# Reshaping a nanobody against a DUF1904 protein

An arginine stands out on one helix of our target, a DUF1904 domain-containing protein from Bacteroidales. Its long side chain offers a binder both a surface to lean on and a charged tip that donates hydrogen bonds.

Target: MPFLRFHAVEKSRLDLVGERLISEIVRTLGCPRETVVIEAIDSSFISGHEQFQAYPFVKVEYFKRPLEQQNAVAKIIFECLKEIGYPESDVYFSFLEKDCYYENGEVIK

Starting nanobody: QVQLQESGGGSVQAGGSLTLSCAASGYTEGIYSMGWFRQAPGKENEGVAAIVIEDGITTYADSVKGRFTISRDNAKDTVYLRMNSLKPEDTAIYYCASQIFDPETRLYRSYWGQGTQVTVSS

A model of the two together, with the target as the first chain:
Amino acid sequence: MPFLRFHAVEKSRLDLVGERLISEIVRTLGCPRETVVIEAIDSSFISGHEQFQAYPFVKVEYFKRPLEQQNAVAKIIFECLKEIGYPESDVYFSFLEKDCYYENGEVIK
Amino acid sequence: QVQLQESGGGSVQAGGSLTLSCAASGYTEGIYSMGWFRQAPGKENEGVAAIVIEDGITTYADSVKGRFTISRDNAKDTVYLRMNSLKPEDTAIYYCASQIFDPETRLYRSYWGQGTQVTVSS
């Protein structure tokens, strides 16, 4: 289940590319469409960091994939963000482990 | 001071057309993108259309594709939203927004207009 968490991105802008993000991620990862979760995270920055309100940083959490798929996902996110008004952004990955993931109280197999 | 000034709002009957304009002023370096956003009573702000100024790439919400067109006037730093085949569901306050380079922070910042009302009656 790929989780994409967009920080410092306005939800109303992210909505412009939401269907494209889902479709391109599904094509790249070969995962079911209903497993792609995209969030716009509301962030408050400490005093003196307000300039980061418009510099997106995106956390991708999923079960580890080959580096070529990882690179394609990062590029998809970057290109979509550019089209909706964010010319610069960071994308970083965190990998899930099967024995650490539970669905309805049961560890996945 | 960066300012975005919208105009062109008003009331029309369903099936009618309106064109909104937004003029940017007070910036010192380049505009990266401009776009239109709307908020209906009791609803969230939603994106309508955006244009990347340098390469002219446009993006539209699915709900307006084929009916709305975003364009720009390169000479005047103005963007337009031509709205055709208007529906009552398009009734909202329409906001212009822009990503403009801020030389003090060396980052792009979001700037917003005051909004202009569009009312579509059935």

All structures and binding outcomes here are computed, and none is measured. Numbering runs sequentially along each chain, not by an antibody scheme, and residues belong to the nanobody unless marked as the target's. Each step modifies the best design so far, called the reference, and only improvements carry forward.

## Step 1: Leu107Arg and Arg109Ser

Tighter or looser binding after these substitutions in CDR3, the third binding loop?

Result: Tighter, by prediction, making this the reference. Position 107 keeps touching target Tyr55 and trades target Gln51 for Gln53. Arg109 only grazes target Ala54, whereas Ser109 hydrogen-bonds to target Gln53. A small polar group may suit this loop, though neither substitution is tested alone.

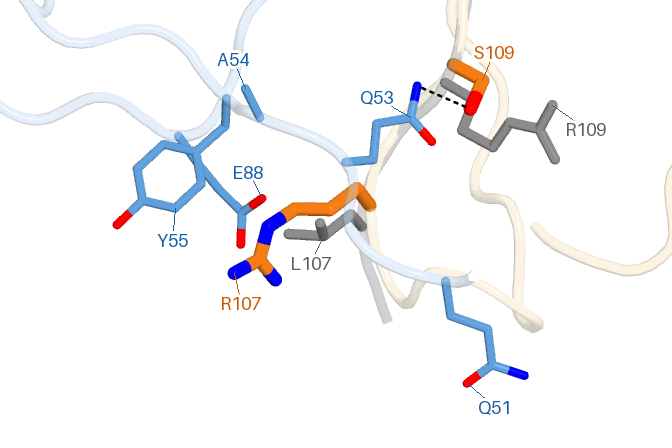
Leu107Arg and Arg109Ser near target Gln51, Gln53 and Tyr55, with old side chains gray, new ones orange and target residues blue. Each close-up shows one of several predicted models, with close polar atoms joined by dashes; the text follows the consensus of the predictions, so the two can differ.

## Step 2: Tyr32Thr and Ser33Ile

Does this CDR1 pair change the binder's hold?

Result: Yes, the modelled hold is far weaker. Tyr32 hydrogen-bonds to the target's Lys82 backbone and rests against its Lys82, Gly85 and Pro87. Threonine keeps the proline contact but bonds to target Gly85's backbone instead. Ile33 adds packing on target Ile84 and Gly85, so new contacts alone are no guarantee.

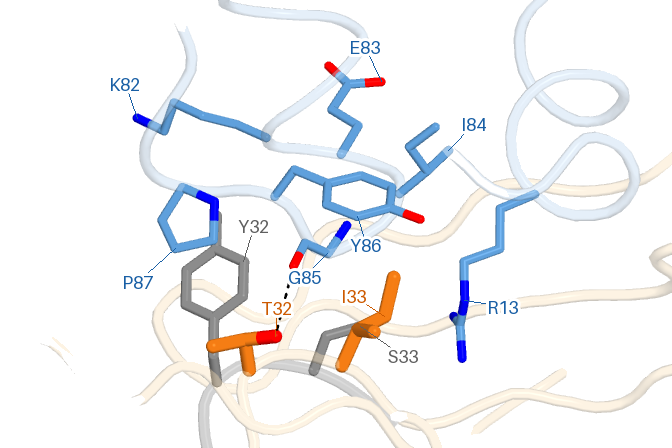
Tyr32Thr and Ser33Ile beside target Lys82, Ile84, Gly85 and Pro87.

## Step 3: Tyr32Trp and Thr105Pro

Do these make the binder stick better?

Result: No, predicted binding worsens. Tryptophan keeps the backbone hydrogen bond to target Lys82 but stops packing against that residue, while proline gives up threonine's contact with target Gln53. Either loss could outweigh the contacts gained elsewhere.

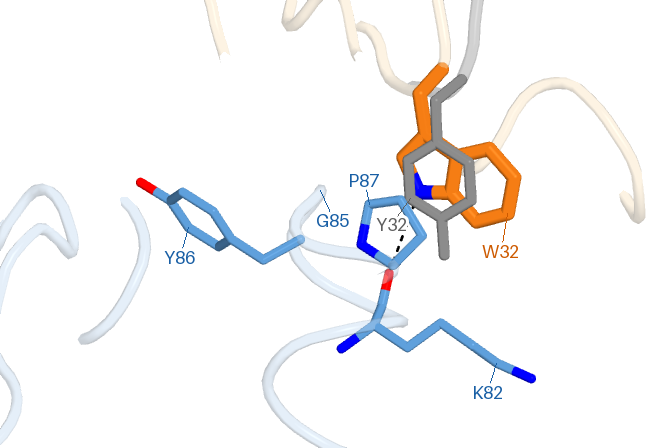
Tyr32Trp beside target Lys82, Gly85 and Pro87.

## Step 4: Ile57Leu

How does Ile57Leu affect the favorability of binding?

Result: It goes down in the model. Both side chains reach from CDR2 to target Glu83, so the contacts leave the decline unexplained.

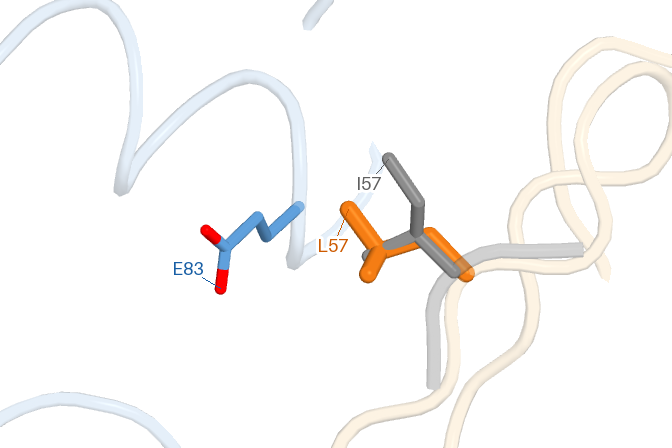
Ile57Leu next to target Glu83.

## Step 5: Thr59Asn and Ser110Leu

How does this variant stack up against the reference?

Result: Far behind on predicted binding. In the reference, Thr59 leans on target Leu16, and Ser110 skims target Glu10 and Arg13. Asparagine may be a poorer partner for leucine, but the variant has no reliable bound structure to check.

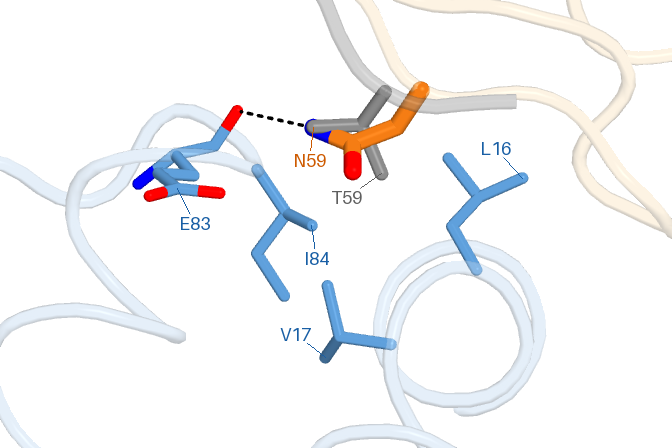
Thr59Asn near target Leu16 and Val17.

## Step 6: Gln99Asn

Does Gln99Asn make this a weaker binder?

Result: No, a stronger one is predicted, and it becomes the reference. One carbon shorter, asparagine still touches target Arg13 and hydrogen-bonds to target Gly85's backbone. Ser33 now bonds to target Arg13, while Tyr108 gains contact with target Pro56 and a hydrogen bond to target Glu88's backbone. The shorter amide may let its neighbors settle in.

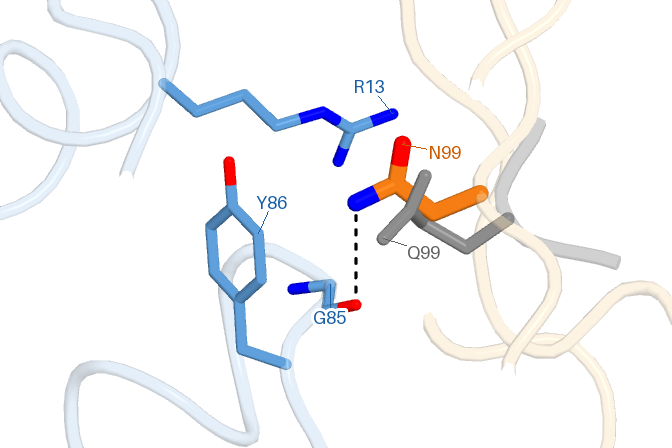
Gln99Asn among target Arg13, Gly85 and Tyr86.

## Step 7: Gly35Lys and Ala97Tyr

Is binding tighter or looser with this pair?

Result: Much looser, the model says, with no dependable placement on the target. Both original residues are tiny and just brush target Arg13. Larger ones probably crowd it, and lysine brings a like charge.

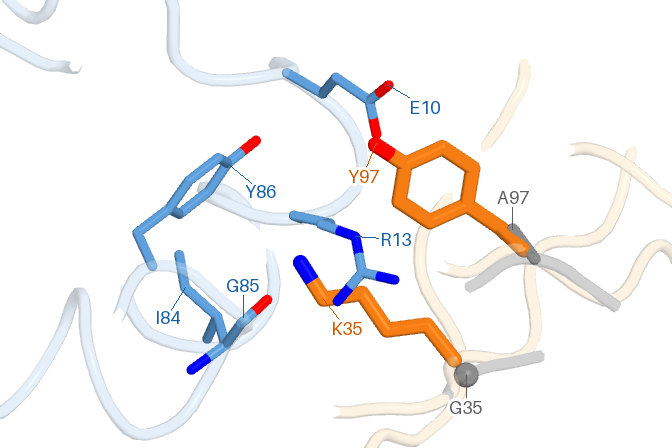
Gly35Lys and Ala97Tyr overlaid on the earlier pose, near target Glu10 and Arg13.

## Step 8: Ala50His and Phe101Tyr

With these swapped in, does the binder hold on any differently?

Result: Not really; predicted binding is about the same, so the reference stays. Where alanine hardly touches, His50 hydrogen-bonds to the target's Arg13 and Glu83 backbone and meets its Ile84. However, Tyr101 loses phenylalanine's contacts with target Tyr55, Pro87 and Glu88, and Ser33 and Asn99 release target Arg13. Gains and losses may cancel.

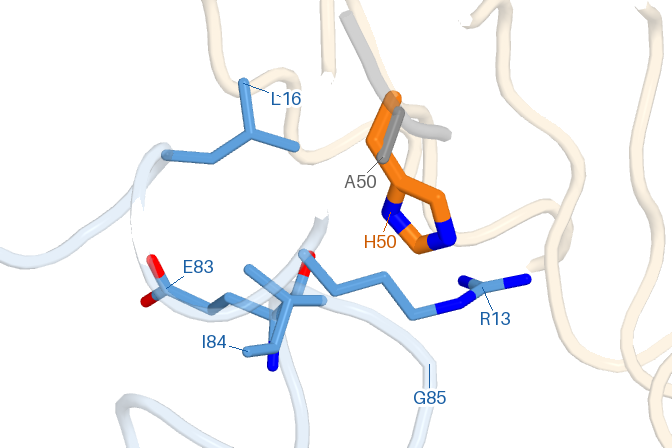
Ala50His near target Arg13, Glu83 and Ile84.

## Step 9: Ser33Asn and Phe101Tyr

Would this combination help the binder stick?

Result: No, computed binding is far worse, and the complex is uncertain. Asparagine may not fit where Ser33 bonds to target Arg13. Phe101Tyr also appears in the neutral step 8, which casts suspicion on Ser33Asn without isolating it.

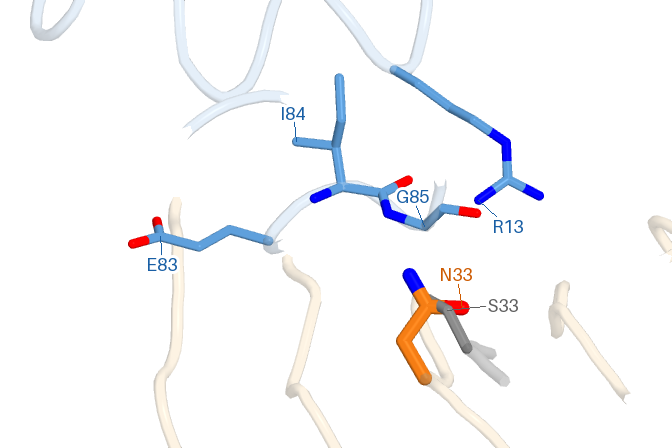
Ser33Asn near target Arg13, Ile84 and Gly85.

## Step 10: Thr58Ala and Ile100Asn

What happens to the favorability of binding with these two?

Result: It is predicted to rise, and both join the reference. Neither position touches the target consistently, before or after, so direct contacts do not explain the gain.

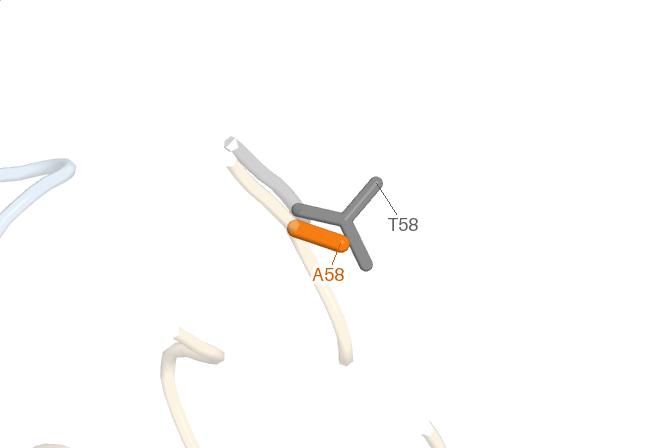
Thr58Ala, with no target residue close enough to draw.

## Step 11: Tyr32Phe and Tyr108Asn

Where does this variant stand against the reference?

Result: Behind it in modelled binding. Phe32 lacks a hydroxyl and loses the hydrogen bond to target Lys82. Tyr108 nestles against target Tyr55, Pro56, Tyr86 and Pro87 and bonds to the backbones of target Gln53 and Glu88, whereas Asn108 engages only target Ala54. Both losses may matter.

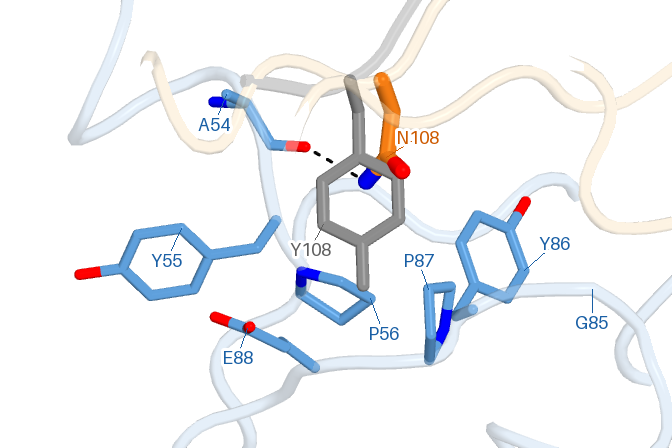
Tyr108Asn near target Ala54, Tyr55, Pro56 and Pro87.

## Step 12: Ile57Val and Tyr108Ser

Do these substitutions weaken the binder?

Result: Yes, weaker binding is expected. Valine preserves the contact with target Glu83, but Ser108 makes no lasting contact. It is probably too short to bridge two target loops as tyrosine does.

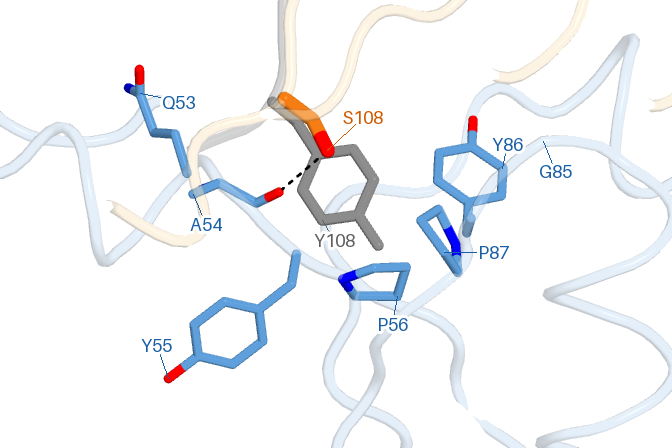
Tyr108Ser near target Tyr55, Pro56 and Tyr86.

## Step 13: Ser98Gly and Tyr108Glu

Tighter or looser after this pair?

Result: Far looser in the prediction, with no trustworthy bound structure. Ser98 only grazes target Arg13, but glycine could make CDR3 floppier. Glutamate would put a charge where Tyr108 lies among target rings.

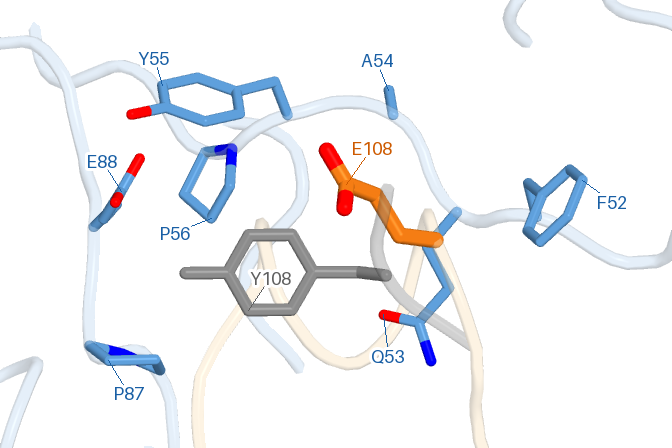
Tyr108Glu overlaid on the earlier pose, near target Tyr55, Pro56 and Glu88.

## Step 14: Tyr108Asp

Does Tyr108Asp alone alter the hold?

Result: Yes, the predicted hold weakens sharply, and the binder cannot be placed reliably. This isolates position 108. A short carboxylate likely cannot replace the ring's packing or donate a hydrogen bond to target Glu88's backbone.

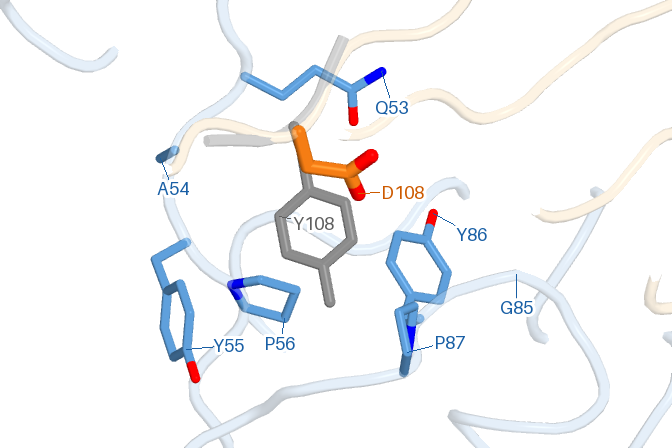
Tyr108Asp overlaid on the earlier pose, near target Pro56, Tyr86 and Pro87.

## Step 15: Asn99Gln and Tyr108Trp

Does the binder stick better with these?

Result: No, modelled binding is worse. Gln99 undoes step 6, here bonding to target Tyr86 instead of Gly85. Trp108 still touches target Pro56 and Tyr86 and finds new partners, but loses target Tyr55, Pro87 and Glu88. The larger ring seems to sit differently.

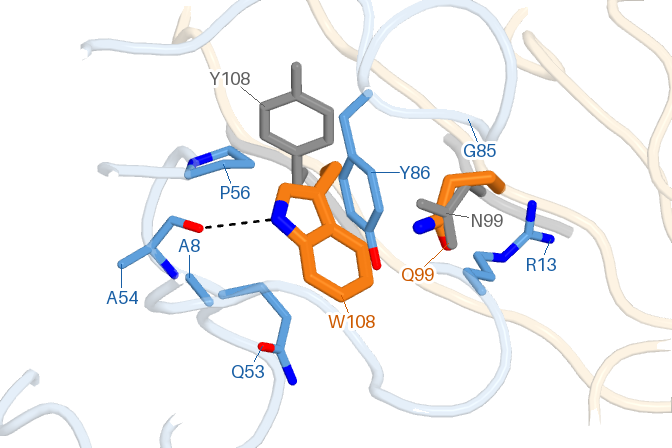
Tyr108Trp and Asn99Gln near target Arg13, Pro56 and Tyr86.

## Step 16: Val52Leu and Asn99Asp

How does binding favorability respond to this pair?

Result: It falls steeply in the calculation, leaving no convincing complex. Aspartate cannot donate Asn99's side-chain hydrogen bond to target Gly85, which may matter more than any attraction to target Arg13. Leucine might also crowd Val52's partner, target Glu83.

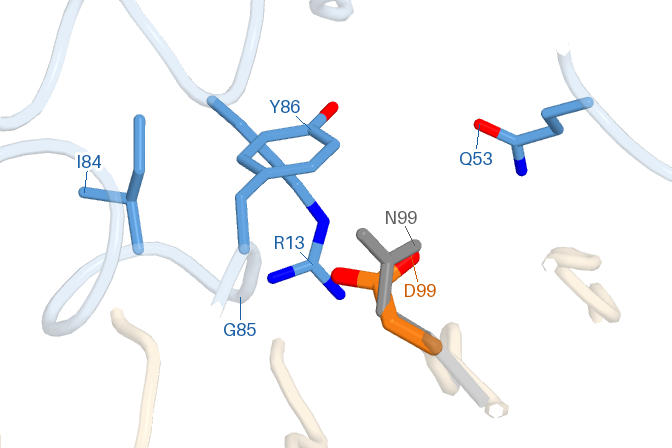
Asn99Asp overlaid on the earlier pose, near target Arg13 and Gly85.

## Step 17: Tyr32Asp and Tyr108Phe

How does this variant compare with the reference?

Result: Its predicted binding lags far behind. Asp32 loses the bond to target Lys82 and scarcely reaches target Pro87. Phe108 touches target Gln53 and Tyr86 but lacks tyrosine's hydrogen bonds. Contacts gained elsewhere apparently cannot compensate.

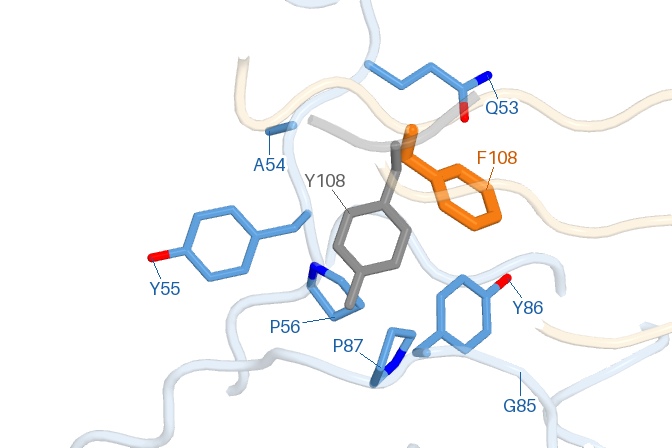
Tyr108Phe near target Gln53, Tyr86 and Pro87.

## Step 18: Ser33Phe and Val52Glu

Is the binder weaker with these substitutions?

Result: Yes, much weaker by prediction. Phe33 replaces serine's hydrogen bond to target Arg13 with packing on target Arg13, Ile84 and Gly85, and Tyr32 loses its bond to target Lys82. Glu52 touches target Glu83 as valine does, but the like charges may repel.

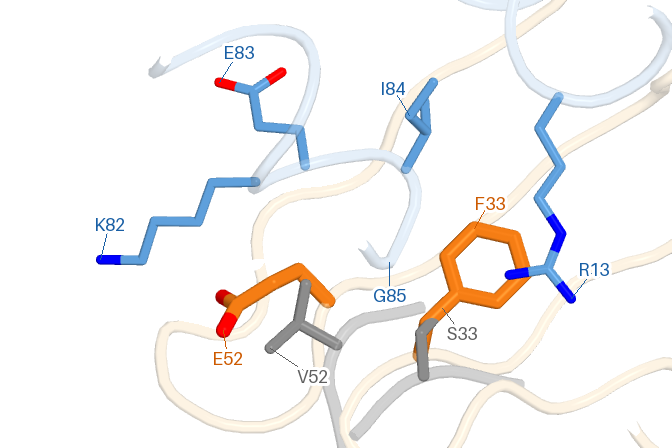
Ser33Phe and Val52Glu near target Arg13, Lys82 and Glu83.

## Step 19: Arg106Asp and Tyr111Arg

Does binding tighten or loosen with this pair?

Result: It loosens greatly in the model, and the binding geometry is unresolved. Arg106 hydrogen-bonds to target Tyr55 and forms a salt bridge with target Glu88, which aspartate would probably repel. Tyr111 has no consistent target contact, though replacing it could act indirectly.

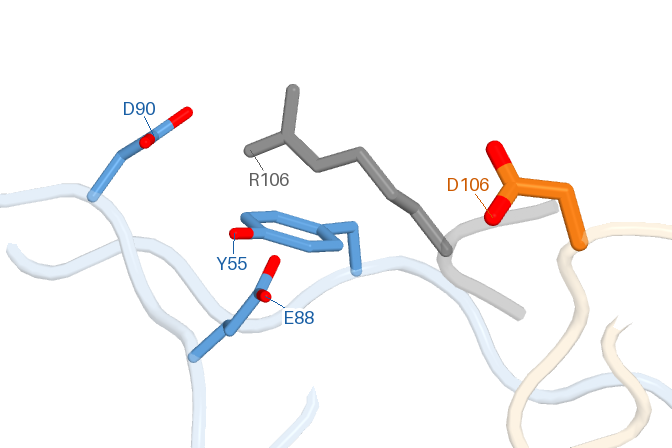
Arg106Asp overlaid on the earlier pose, near target Tyr55, Glu88 and Asp90.

## What this target wants

The best design comes from step 10 and carries Thr58Ala, Gln99Asn, Ile100Asn, Leu107Arg and Arg109Ser. It is predicted to bind far better than the start, with a confidently modelled interface.

Final nanobody: QVQLQESGGGSVQAGGSLTLSCAASGYTEGIYSMGWFRQAPGKENEGVAAIVIEDGIATYADSVKGRFTISRDNAKDTVYLRMNSLKPEDTAIYYCASNNFDPETRRYSSYWGQGTQVTVSS

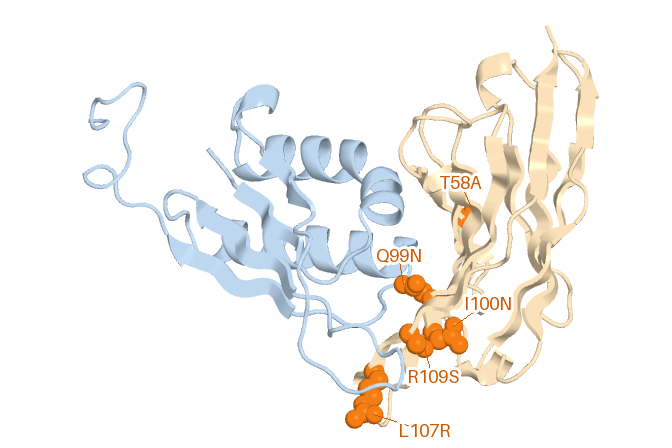
The final complex, with the target pale blue, the binder pale orange and side chains that differ from the start as orange spheres.

The predictions favor tyrosines at 32 and 108, each combining ring packing with hydrogen bonding to the target's backbone. Every variant replacing either fares worse, although only Tyr108Asp is tested alone. Around target Arg13 and Gly85, they favor compact, neutral hydrogen-bonding side chains: Ser33 and Asn99.

Supporting these, the favored design sets Arg106 against target Glu88, Val52 and Ile57 against target Glu83, and Thr59 against target Leu16, and keeps Arg107 and Ser109 as a pair. Framework residues Phe37, Glu44 and Gly47 meet the target's Lys11 to Arg13 stretch.

The predictions argue against leucine at 57 and aspartate at 108. Less certainly, because the substitutions come in pairs, they also discourage bulk at 33, 35 and 97 and acidic side chains at 32, 52, 99 and 106.